# Designing a nanobody against an archaeal DUF167 protein

The target is the DUF167 domain-containing protein from a Thermoprotei archaeon: MRPESEKVLEKSLEETPRGTRVRIVVRCEKPVEKLVVEGGELVYLTPEPAIHGRANAALKKFLLKIGFPEHQVSIVHGTRSRVKVVEIKNAGKEQVLEKLLKSLKEISHNI

The starting nanobody, numbered sequentially along its chain: DVQLQASGGGSVQAGGSLRLSCVASQNLNSFDIMGWYRQVPGSQRERVALIDSDGAIYAGSVEGRFTISRDNAKNSIYLQMNNLKPEDSAVYYCRATTNRGYWGQGTQVTVSS

Folding the sequences together gives this model.
């Protein structure tokens, strides 16, 4: 686990009464699909085009792969923006942080 | 309700080894992630290692020295701690995560120089 990644994730997460909100910057038309920490932000890279509904669908599908059930995940801000806020219902900040840290490990090690 | 029993702590000289165990009250496949945390008095708990079905990740301060593993038949995770240093002295807690987090009671590790 890298300290800078953990600090960025802590800053990107907000626990709410119903779950946890995650601020994610989406970058489209990339040759990969993954989460990275870049420029002090949590960034989702996707091959999908910068067409509003495609990137949102890709992000939700990716979050399912890393362990967030689809019925618990919604984009609550920025559905038409590259900066999005995702809400994960019934999940605490620490639980969300652990899953995101696991998803980032290969990226940090392979520079 | 989930119960986690951590054990295996003790005192050891620097350079020594210890193996921590954590037994869960239910099958490990019911958890998304399990792990070990540690805490020194006056500080927040820090992550030491996390494990899921895809593998493990470690804090940089312990990478190469500590190994987390699972034994589903025993409903247990372990932390093998090699080349221990005085700064590894802490209370070690196991953790299991679903959409909620569960903590064990902790086991003391003391490393003397």
């Amino acid at each position: 686990m890298r300290p800078e990644s953990e600090k960025v994730l802590e800053k990107s997460l907000e626990e709410t009464p119903r779950g946890t909100r995650v601020r994610i910057v989406v970058r489209c038309e990339k040759p990969v699909e993954k989460l990275v920490v870049e420029g002090g932000e949590l960034v989702y890279l996707t091959p999908e085009p910068a067409i509003h509904g495609r990137a949102n669908a890709a992000l939700k599908k990716f979050l399912l792969k890393i362990g967030f059930p689809e019925h618990q995940v919604s984009i609550v801000h920025g559905t038409r923006s590259r900066v999005k806020v995702v809400e994960i219902k019934n999940a605490g900040k620490e639980q969300v942080l652990e899953k995101l840290l696991k998803s980032l490990k290969e990226i940090s090690h392979n520079i | 309700d989930v119960q986690l029993q951590a054990s295996g702590g003790g005192s050891v000289q620097a350079g020594g080894s210890l193996r921590l165990s954590c037994v869960a009250s239910q099958n490990l496949n019911s958890f998304d992630i399990m792990g070990w945390y540690r805490q020194v008095p006056g500080s927040q708990r820090e992550r030491v290692a996390l494990i899921d079905s895809d593998g493990a990740i470690y804090a940089g301060s312990v990478e190469g020295r500590f190994t987390i593993s699972r034994d589903n038949a025993k409903n247990s995770i372990y932390l093998q701690m090699n080349n221990l240093k005085p700064e590894d002295s802490a209370v070690y807690y196991c953790r299991a995560t679903t959409n909620r987090g569960y903590w064990g009671q902790g086991t003391q590790v003391t490393v003397s120089s």

All structures and binding effects here, however plausible, are computed rather than measured.

## 1. Y58N

Q: The binder's Tyr58, in CDR2, forms a backbone-to-backbone hydrogen bond with target Met1. Suppose Y58N were present. Would the nanobody become a poorer binder?

A: No, it is predicted to be a better one, and the mutation is kept. Asn58 hydrogen-bonds to target Glu6, which may outweigh the contacts lost elsewhere in this pose.

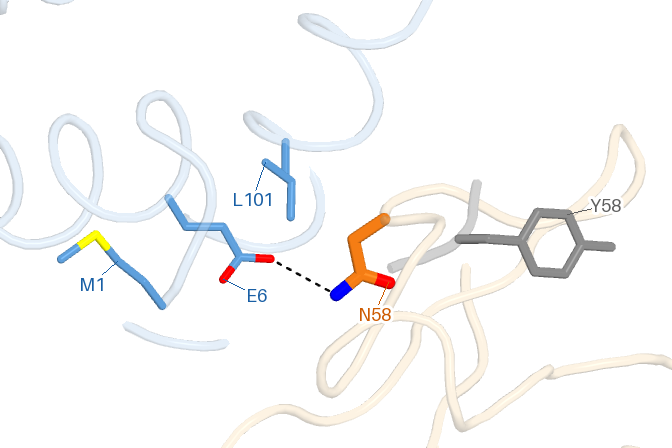
Y58N with target Met1, Glu6 and Leu101 (old side chain gray, new orange, target blue). These views use one predicted model apiece and draw its polar contacts as dashes; the text goes by what most predictions agree on, which may be fewer bonds.

## 2. I33A+N58Y

Q: The binder's Ile33, in CDR1, rests against target Glu98, Lys99 and Lys102, while Asn58 bonds to target Glu6. Is I33A+N58Y beneficial, detrimental or neutral?

A: Strongly detrimental in the prediction, with no reliable binding pose. Since the starting design accommodates Tyr58, suspicion falls on shortening Ile33.

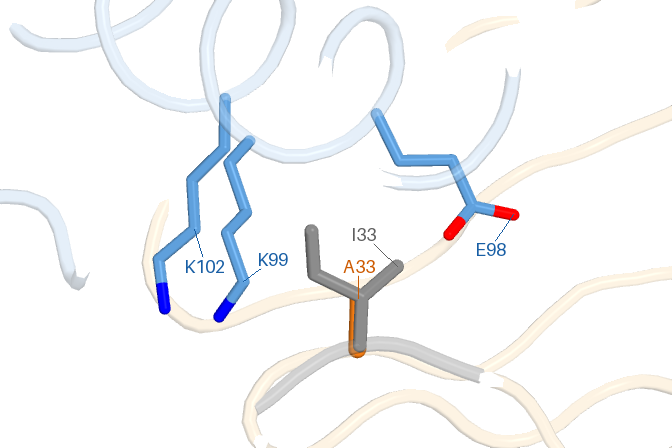
I33A overlaid on the earlier pose, with target Glu98, Lys99 and Lys102.

## 3. R95E

Q: The binder's Arg95, in CDR3, lies against target Glu98 and forms a salt bridge with it. Does R95E weaken binding?

A: Yes, predicted binding is far weaker, and no convincing complex emerges. Reversing the charge probably turns attraction into repulsion.

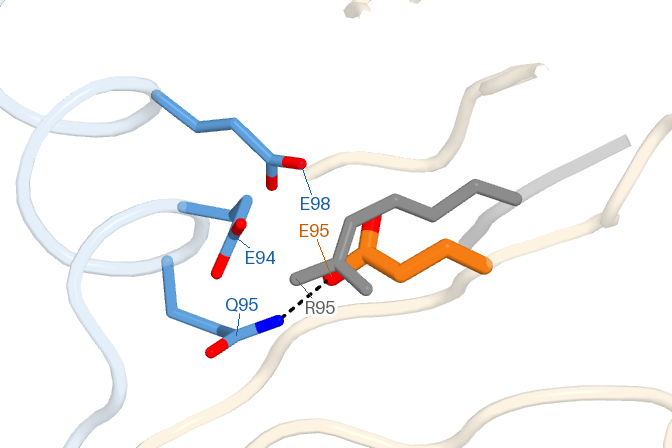
R95E with target Glu94, Gln95 and Glu98.

## 4. R95N

Q: R95N replaces the same partner of target Glu98 with a neutral amide. How would you summarise the consequence?

A: Greatly reduced predicted binding, with the nanobody's placement uncertain. Avoiding repulsion seems insufficient: arginine's charge or reach is apparently needed.

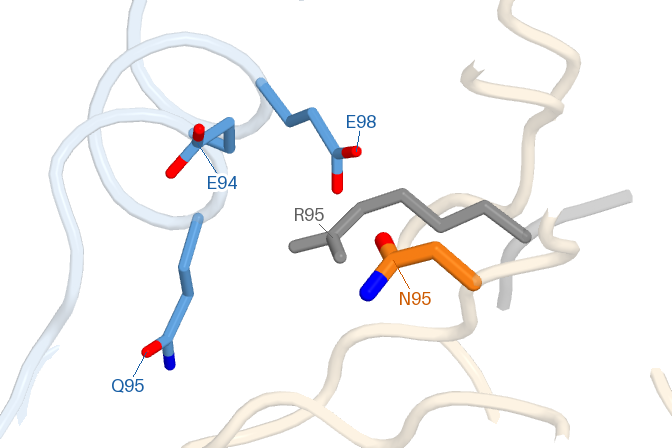
R95N with target Glu94, Gln95 and Glu98.

## 5. D32N+I33Y

Q: In CDR1, Asp32 salt-bridges target Lys99 and makes a backbone hydrogen bond to target Lys102, while Ile33 supplies packing alongside. With D32N+I33Y, would the binder be poorer?

A: Yes, much poorer by prediction. No dependable pose emerges, and lost charge cannot be separated from added bulk as the cause.

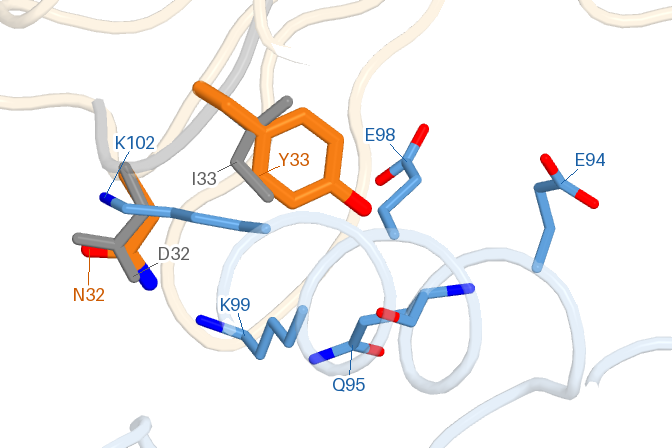
D32N+I33Y overlaid on the earlier pose, with target Glu94, Gln95, Glu98, Lys99 and Lys102.

## 6. I33D+T97R

Q: Target Glu98 touches the binder's Ile33 and accepts a hydrogen bond from Thr97 in CDR3. Which label fits I33D+T97R: beneficial, detrimental or neutral?

A: Severely detrimental, as modelled, leaving no clear pose. Either an acid near target Glu98 or an oversized arginine could be responsible.

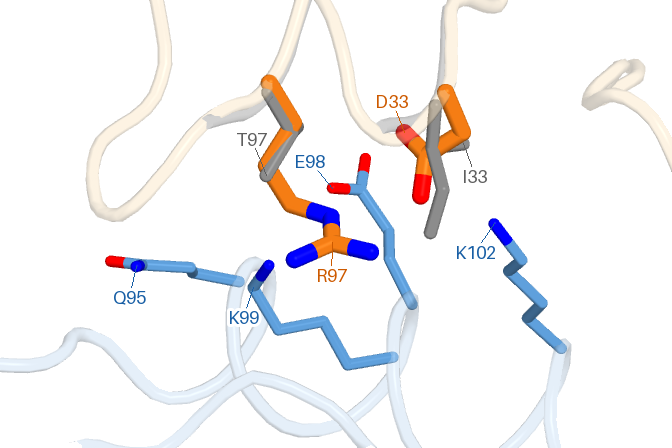
I33D+T97R overlaid on the earlier pose, with target Gln95, Glu98, Lys99 and Lys102.

## 7. D32H

Q: The binder's Asp32 pairs with target Lys99. Does D32H alone make a weaker binder?

A: Yes, a far weaker one is predicted, without a trustworthy pose. Histidine cannot supply the negative charge that this arrangement seems to depend on.

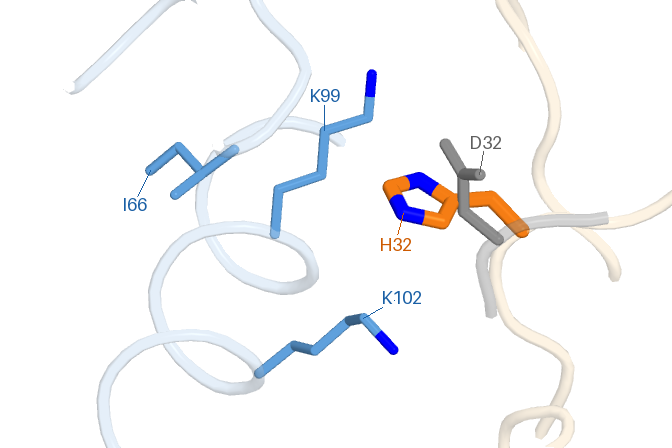
D32H with target Ile66, Lys99 and Lys102.

## 8. T97R

Q: The binder's Thr97 hydrogen-bonds to target Glu98. What is the consequence of T97R by itself?

A: Sharply reduced computed binding, and no settled pose. Arginine complements glutamate in charge, so its size is the likelier problem.

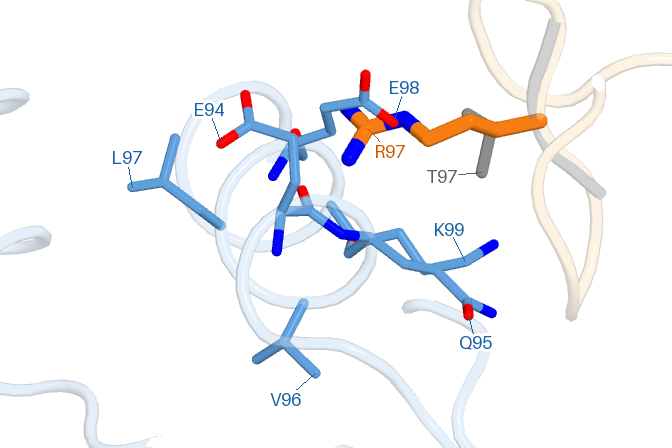
T97R overlaid on the earlier pose, with target Glu94 through Lys99.

## 9. A56Y+N58Y

Q: In CDR2, the backbone of Ala56 bonds to target Lys105, and Asn58 bonds to target Glu6. Suppose A56Y+N58Y were present. Would binding suffer?

A: No, it is predicted to improve, making this the best design so far. The pose shifts: Tyr56 hydrogen-bonds to the backbone of target Met1 and leans on Lys105, while Tyr58 covers target Leu101, Lys102 and Lys105. The binder's Asp54 gains a salt bridge to target Lys105, although its Asp32 loses the one to Lys99.

Because Tyr58 is restored, only A56Y distinguishes this design from the start. The added tyrosine therefore seems to favor the new arrangement.

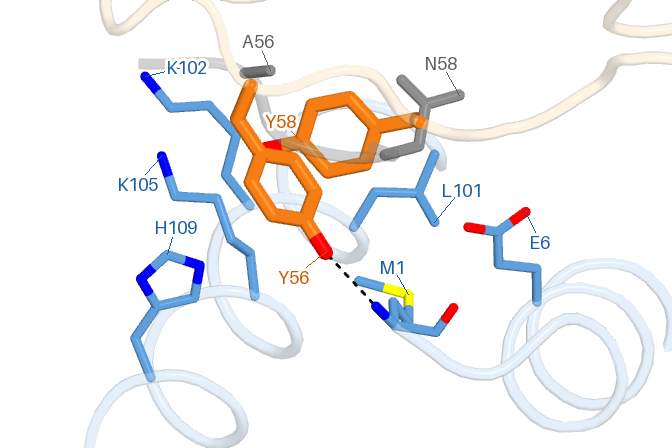
A56Y+N58Y with target Met1, Glu6, Leu101, Lys102 and Lys105.

## 10. Y56A+T98S

Q: The binder's Tyr56 engages target Met1 and Lys105, whereas Thr98 in CDR3 has no consistent partner. Is Y56A+T98S beneficial, detrimental or neutral?

A: The prediction is strongly detrimental. Ala56 only grazes target Lys102, and Ser98 target Gln95. The nanobody moves, and its Asp52 and Asp54 lose their salt bridges to target Lys105. The missing ring is a plausible cause, though both mutations could contribute.

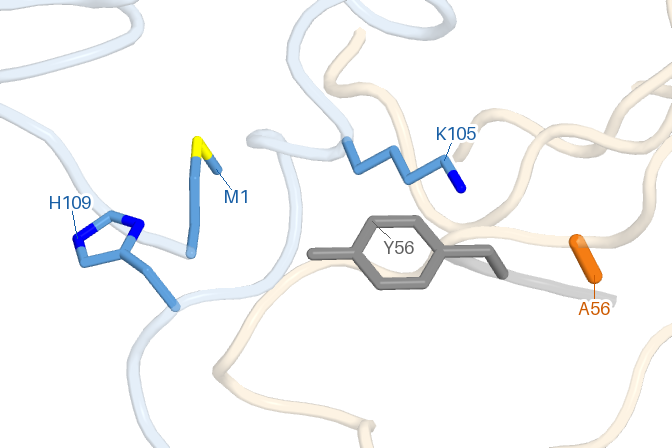
Y56A with target Met1, Lys105 and His109.

## 11. R95Y

Q: The binder's Arg95 now touches target Glu94 as well as pairing with Glu98. Does R95Y weaken binding?

A: Yes, greatly, according to the prediction, which finds no credible pose. An aromatic ring apparently cannot substitute for the salt bridge.

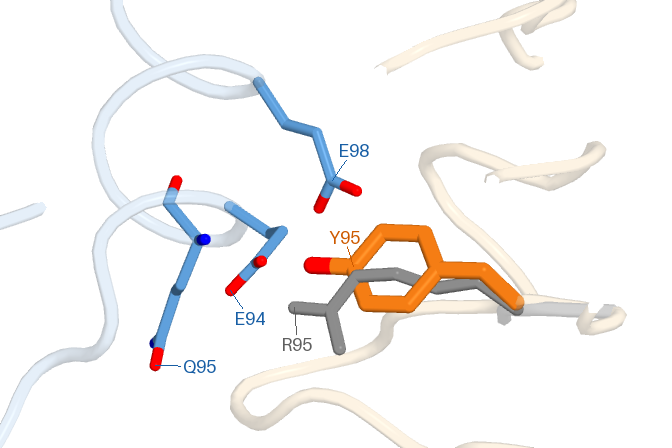
R95Y overlaid on the earlier pose, with target Glu94, Gln95 and Glu98.

## 12. R95N

Q: With the binder's Arg95 against target Glu94 and Glu98, how would you summarise R95N in this newer background?

A: Predicted binding is again much reduced, and the pose is unresolved. The rearranged CDR2 contacts do not appear to compensate for losing arginine.

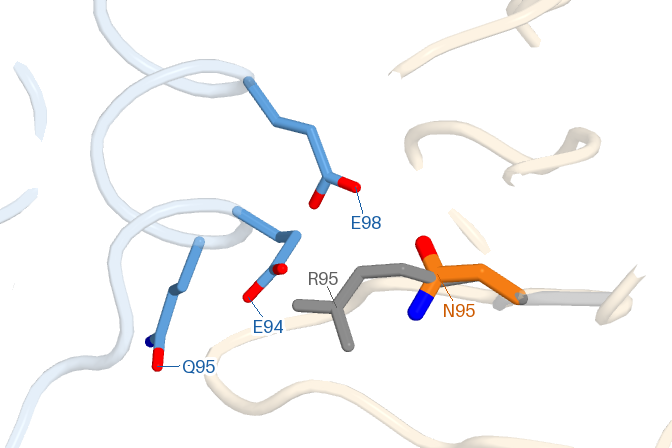
R95N overlaid on the earlier pose, with target Glu94, Gln95 and Glu98.

## 13. I33F+Y56R

Q: The binder's Ile33 contacts target Glu98 and Lys102, and its Tyr56 contacts target Met1 and Lys105. Would I33F+Y56R give a poorer binder?

A: Yes, a poorer one is expected. In a shifted pose, Phe33 keeps the packing and adds target Lys99, but Arg56 sits near the positive target Lys102. Repulsion may contribute, as may losing the salt bridge from binder Asp52 to target Lys105.

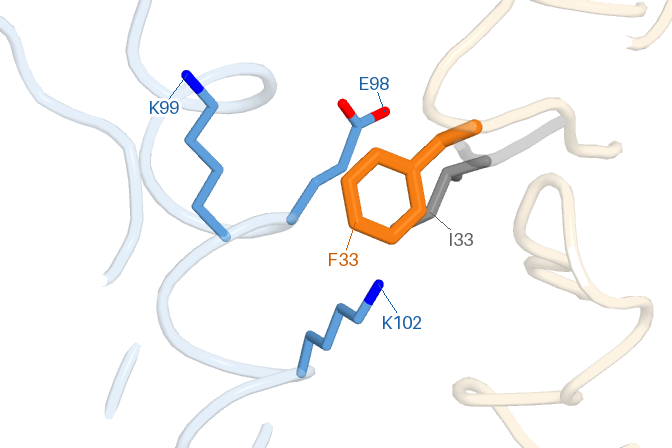
I33F with target Glu98, Lys99 and Lys102.

## 14. D54R+R95T

Q: The binder's Asp54 and Arg95 salt-bridge target Lys105 and Glu98, respectively. Which label suits D54R+R95T: beneficial, detrimental or neutral?

A: Heavily detrimental, as computed, with no reliable complex. Each mutation removes a complementary charge, so either might explain the result.

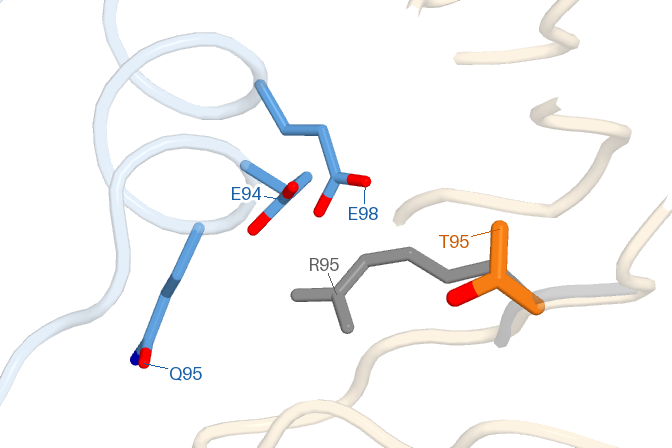
R95T overlaid on the earlier pose, with target Glu94, Gln95 and Glu98.

## 15. Y56F+T98H

Q: The binder's Tyr56 bonds to the backbone of target Met1, while its Thr98 lacks a steady contact. Does Y56F+T98H weaken binding?

A: Yes, modelled binding is far weaker and the pose uncertain. Phenylalanine lacks tyrosine's hydrogen-bonding hydroxyl, but the bulkier His98 could equally be at fault.

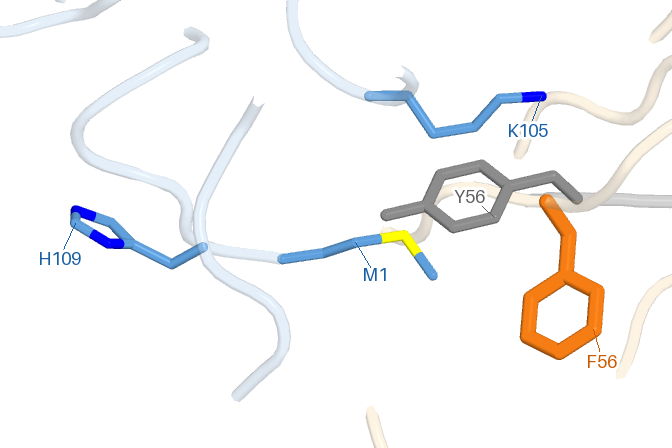
Y56F with target Met1, Lys105 and His109.

## 16. T97S+T98S

Q: In CDR3, Thr97 bonds to target Glu98, and Thr98 remains unengaged. What does T97S+T98S do to binding?

A: It enhances predicted binding, and both mutations are kept. Ser97 retains the hydrogen bond, while the binder's Arg95 and the backbone of Ser98 gain bonds to target Gln95. Shedding the threonine methyl groups may let the loop settle against the helix.

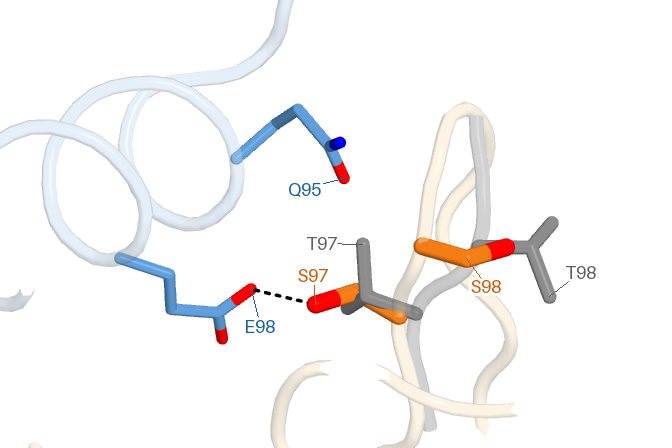
T97S+T98S with target Gln95 and Glu98.

## 17. Y56S+S98R

Q: The binder's Tyr56 lies against target Met1 and Lys105, and its Ser98 bonds to target Gln95. Suppose Y56S+S98R were present. Would the binder be poorer?

A: Yes, far poorer in the prediction. Ser56 merely brushes target Lys102, and Arg98 target Gln95 and Lys99. The pose shifts and the salt bridges to target Lys105 disappear, echoing design 10 and suggesting that Tyr56 supports them.

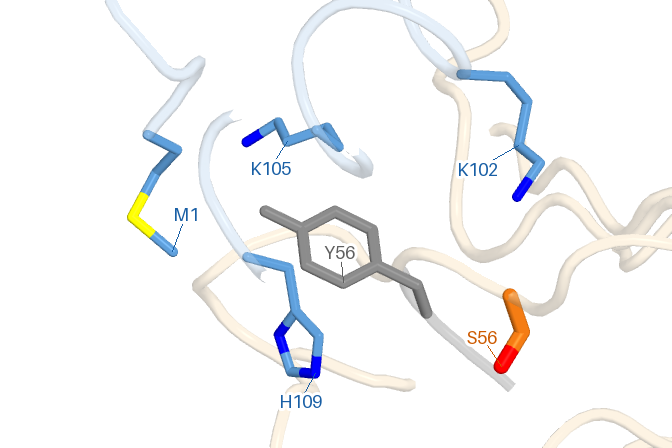
Y56S with target Met1, Lys102, Lys105 and His109.

## 18. R95S

Q: The binder's Arg95 now bonds to target Gln95 besides pairing with Glu98. How would you summarise R95S?

A: Greatly reduced predicted binding, with no well-defined pose. Serine is uncharged and probably too short to maintain these contacts.

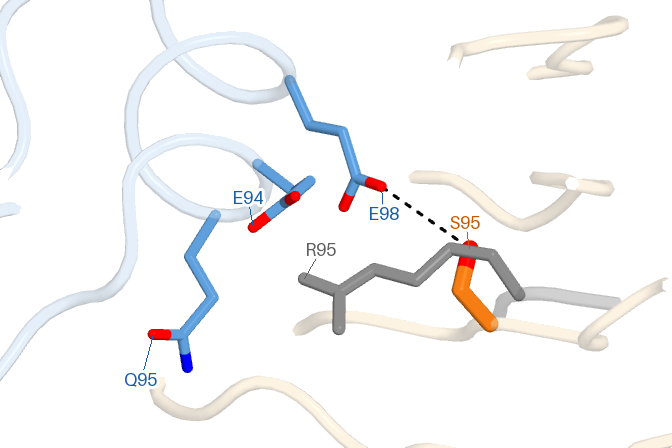
R95S with target Glu94, Gln95 and Glu98.

## What this target wants

Design 16 is the overall best, carrying A56Y+T97S+T98S, and is predicted to bind far better than the start: DVQLQASGGGSVQAGGSLRLSCVASQNLNSFDIMGWYRQVPGSQRERVALIDSDGYIYAGSVEGRFTISRDNAKNSIYLQMNNLKPEDSAVYYCRASSNRGYWGQGTQVTVSS

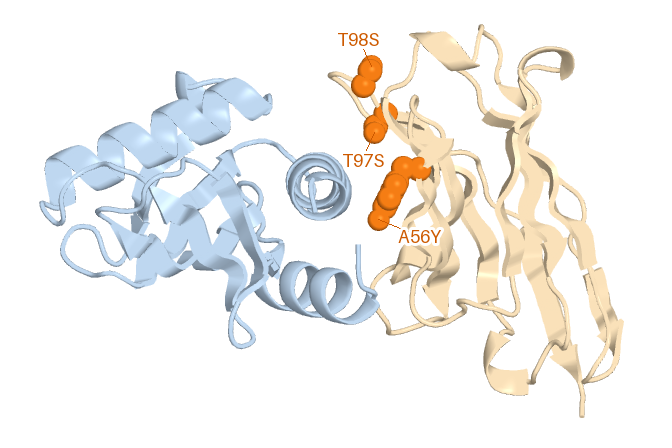
The final complex, with the target pale blue, the binder pale orange and side chains that differ from the start as orange spheres.

The predictions favor a binder that surrounds target Glu98, with arginine at position 95 for a salt bridge, isoleucine at 33 for packing, and hydroxyls from Tyr37 and Ser97. Serines together at 97 and 98 suit the approach to target Gln95.

In CDR2, they favor tyrosines at 56 and 58, whose rings meet target Met1 and Lys105, and aspartates at 52 and 54 to match that lysine's charge. The framework also participates, with Arg47 pairing with target Glu6 and Glu10, and Trp103 resting against target Glu94.

Above all, the predictions argue against replacing the binder's Arg95. Arginine at 97 and histidine at 32 also fare badly in the earlier pose. Replacing Ile33 or Tyr56, or enlarging position 98, looks risky too, although that evidence comes from paired mutations.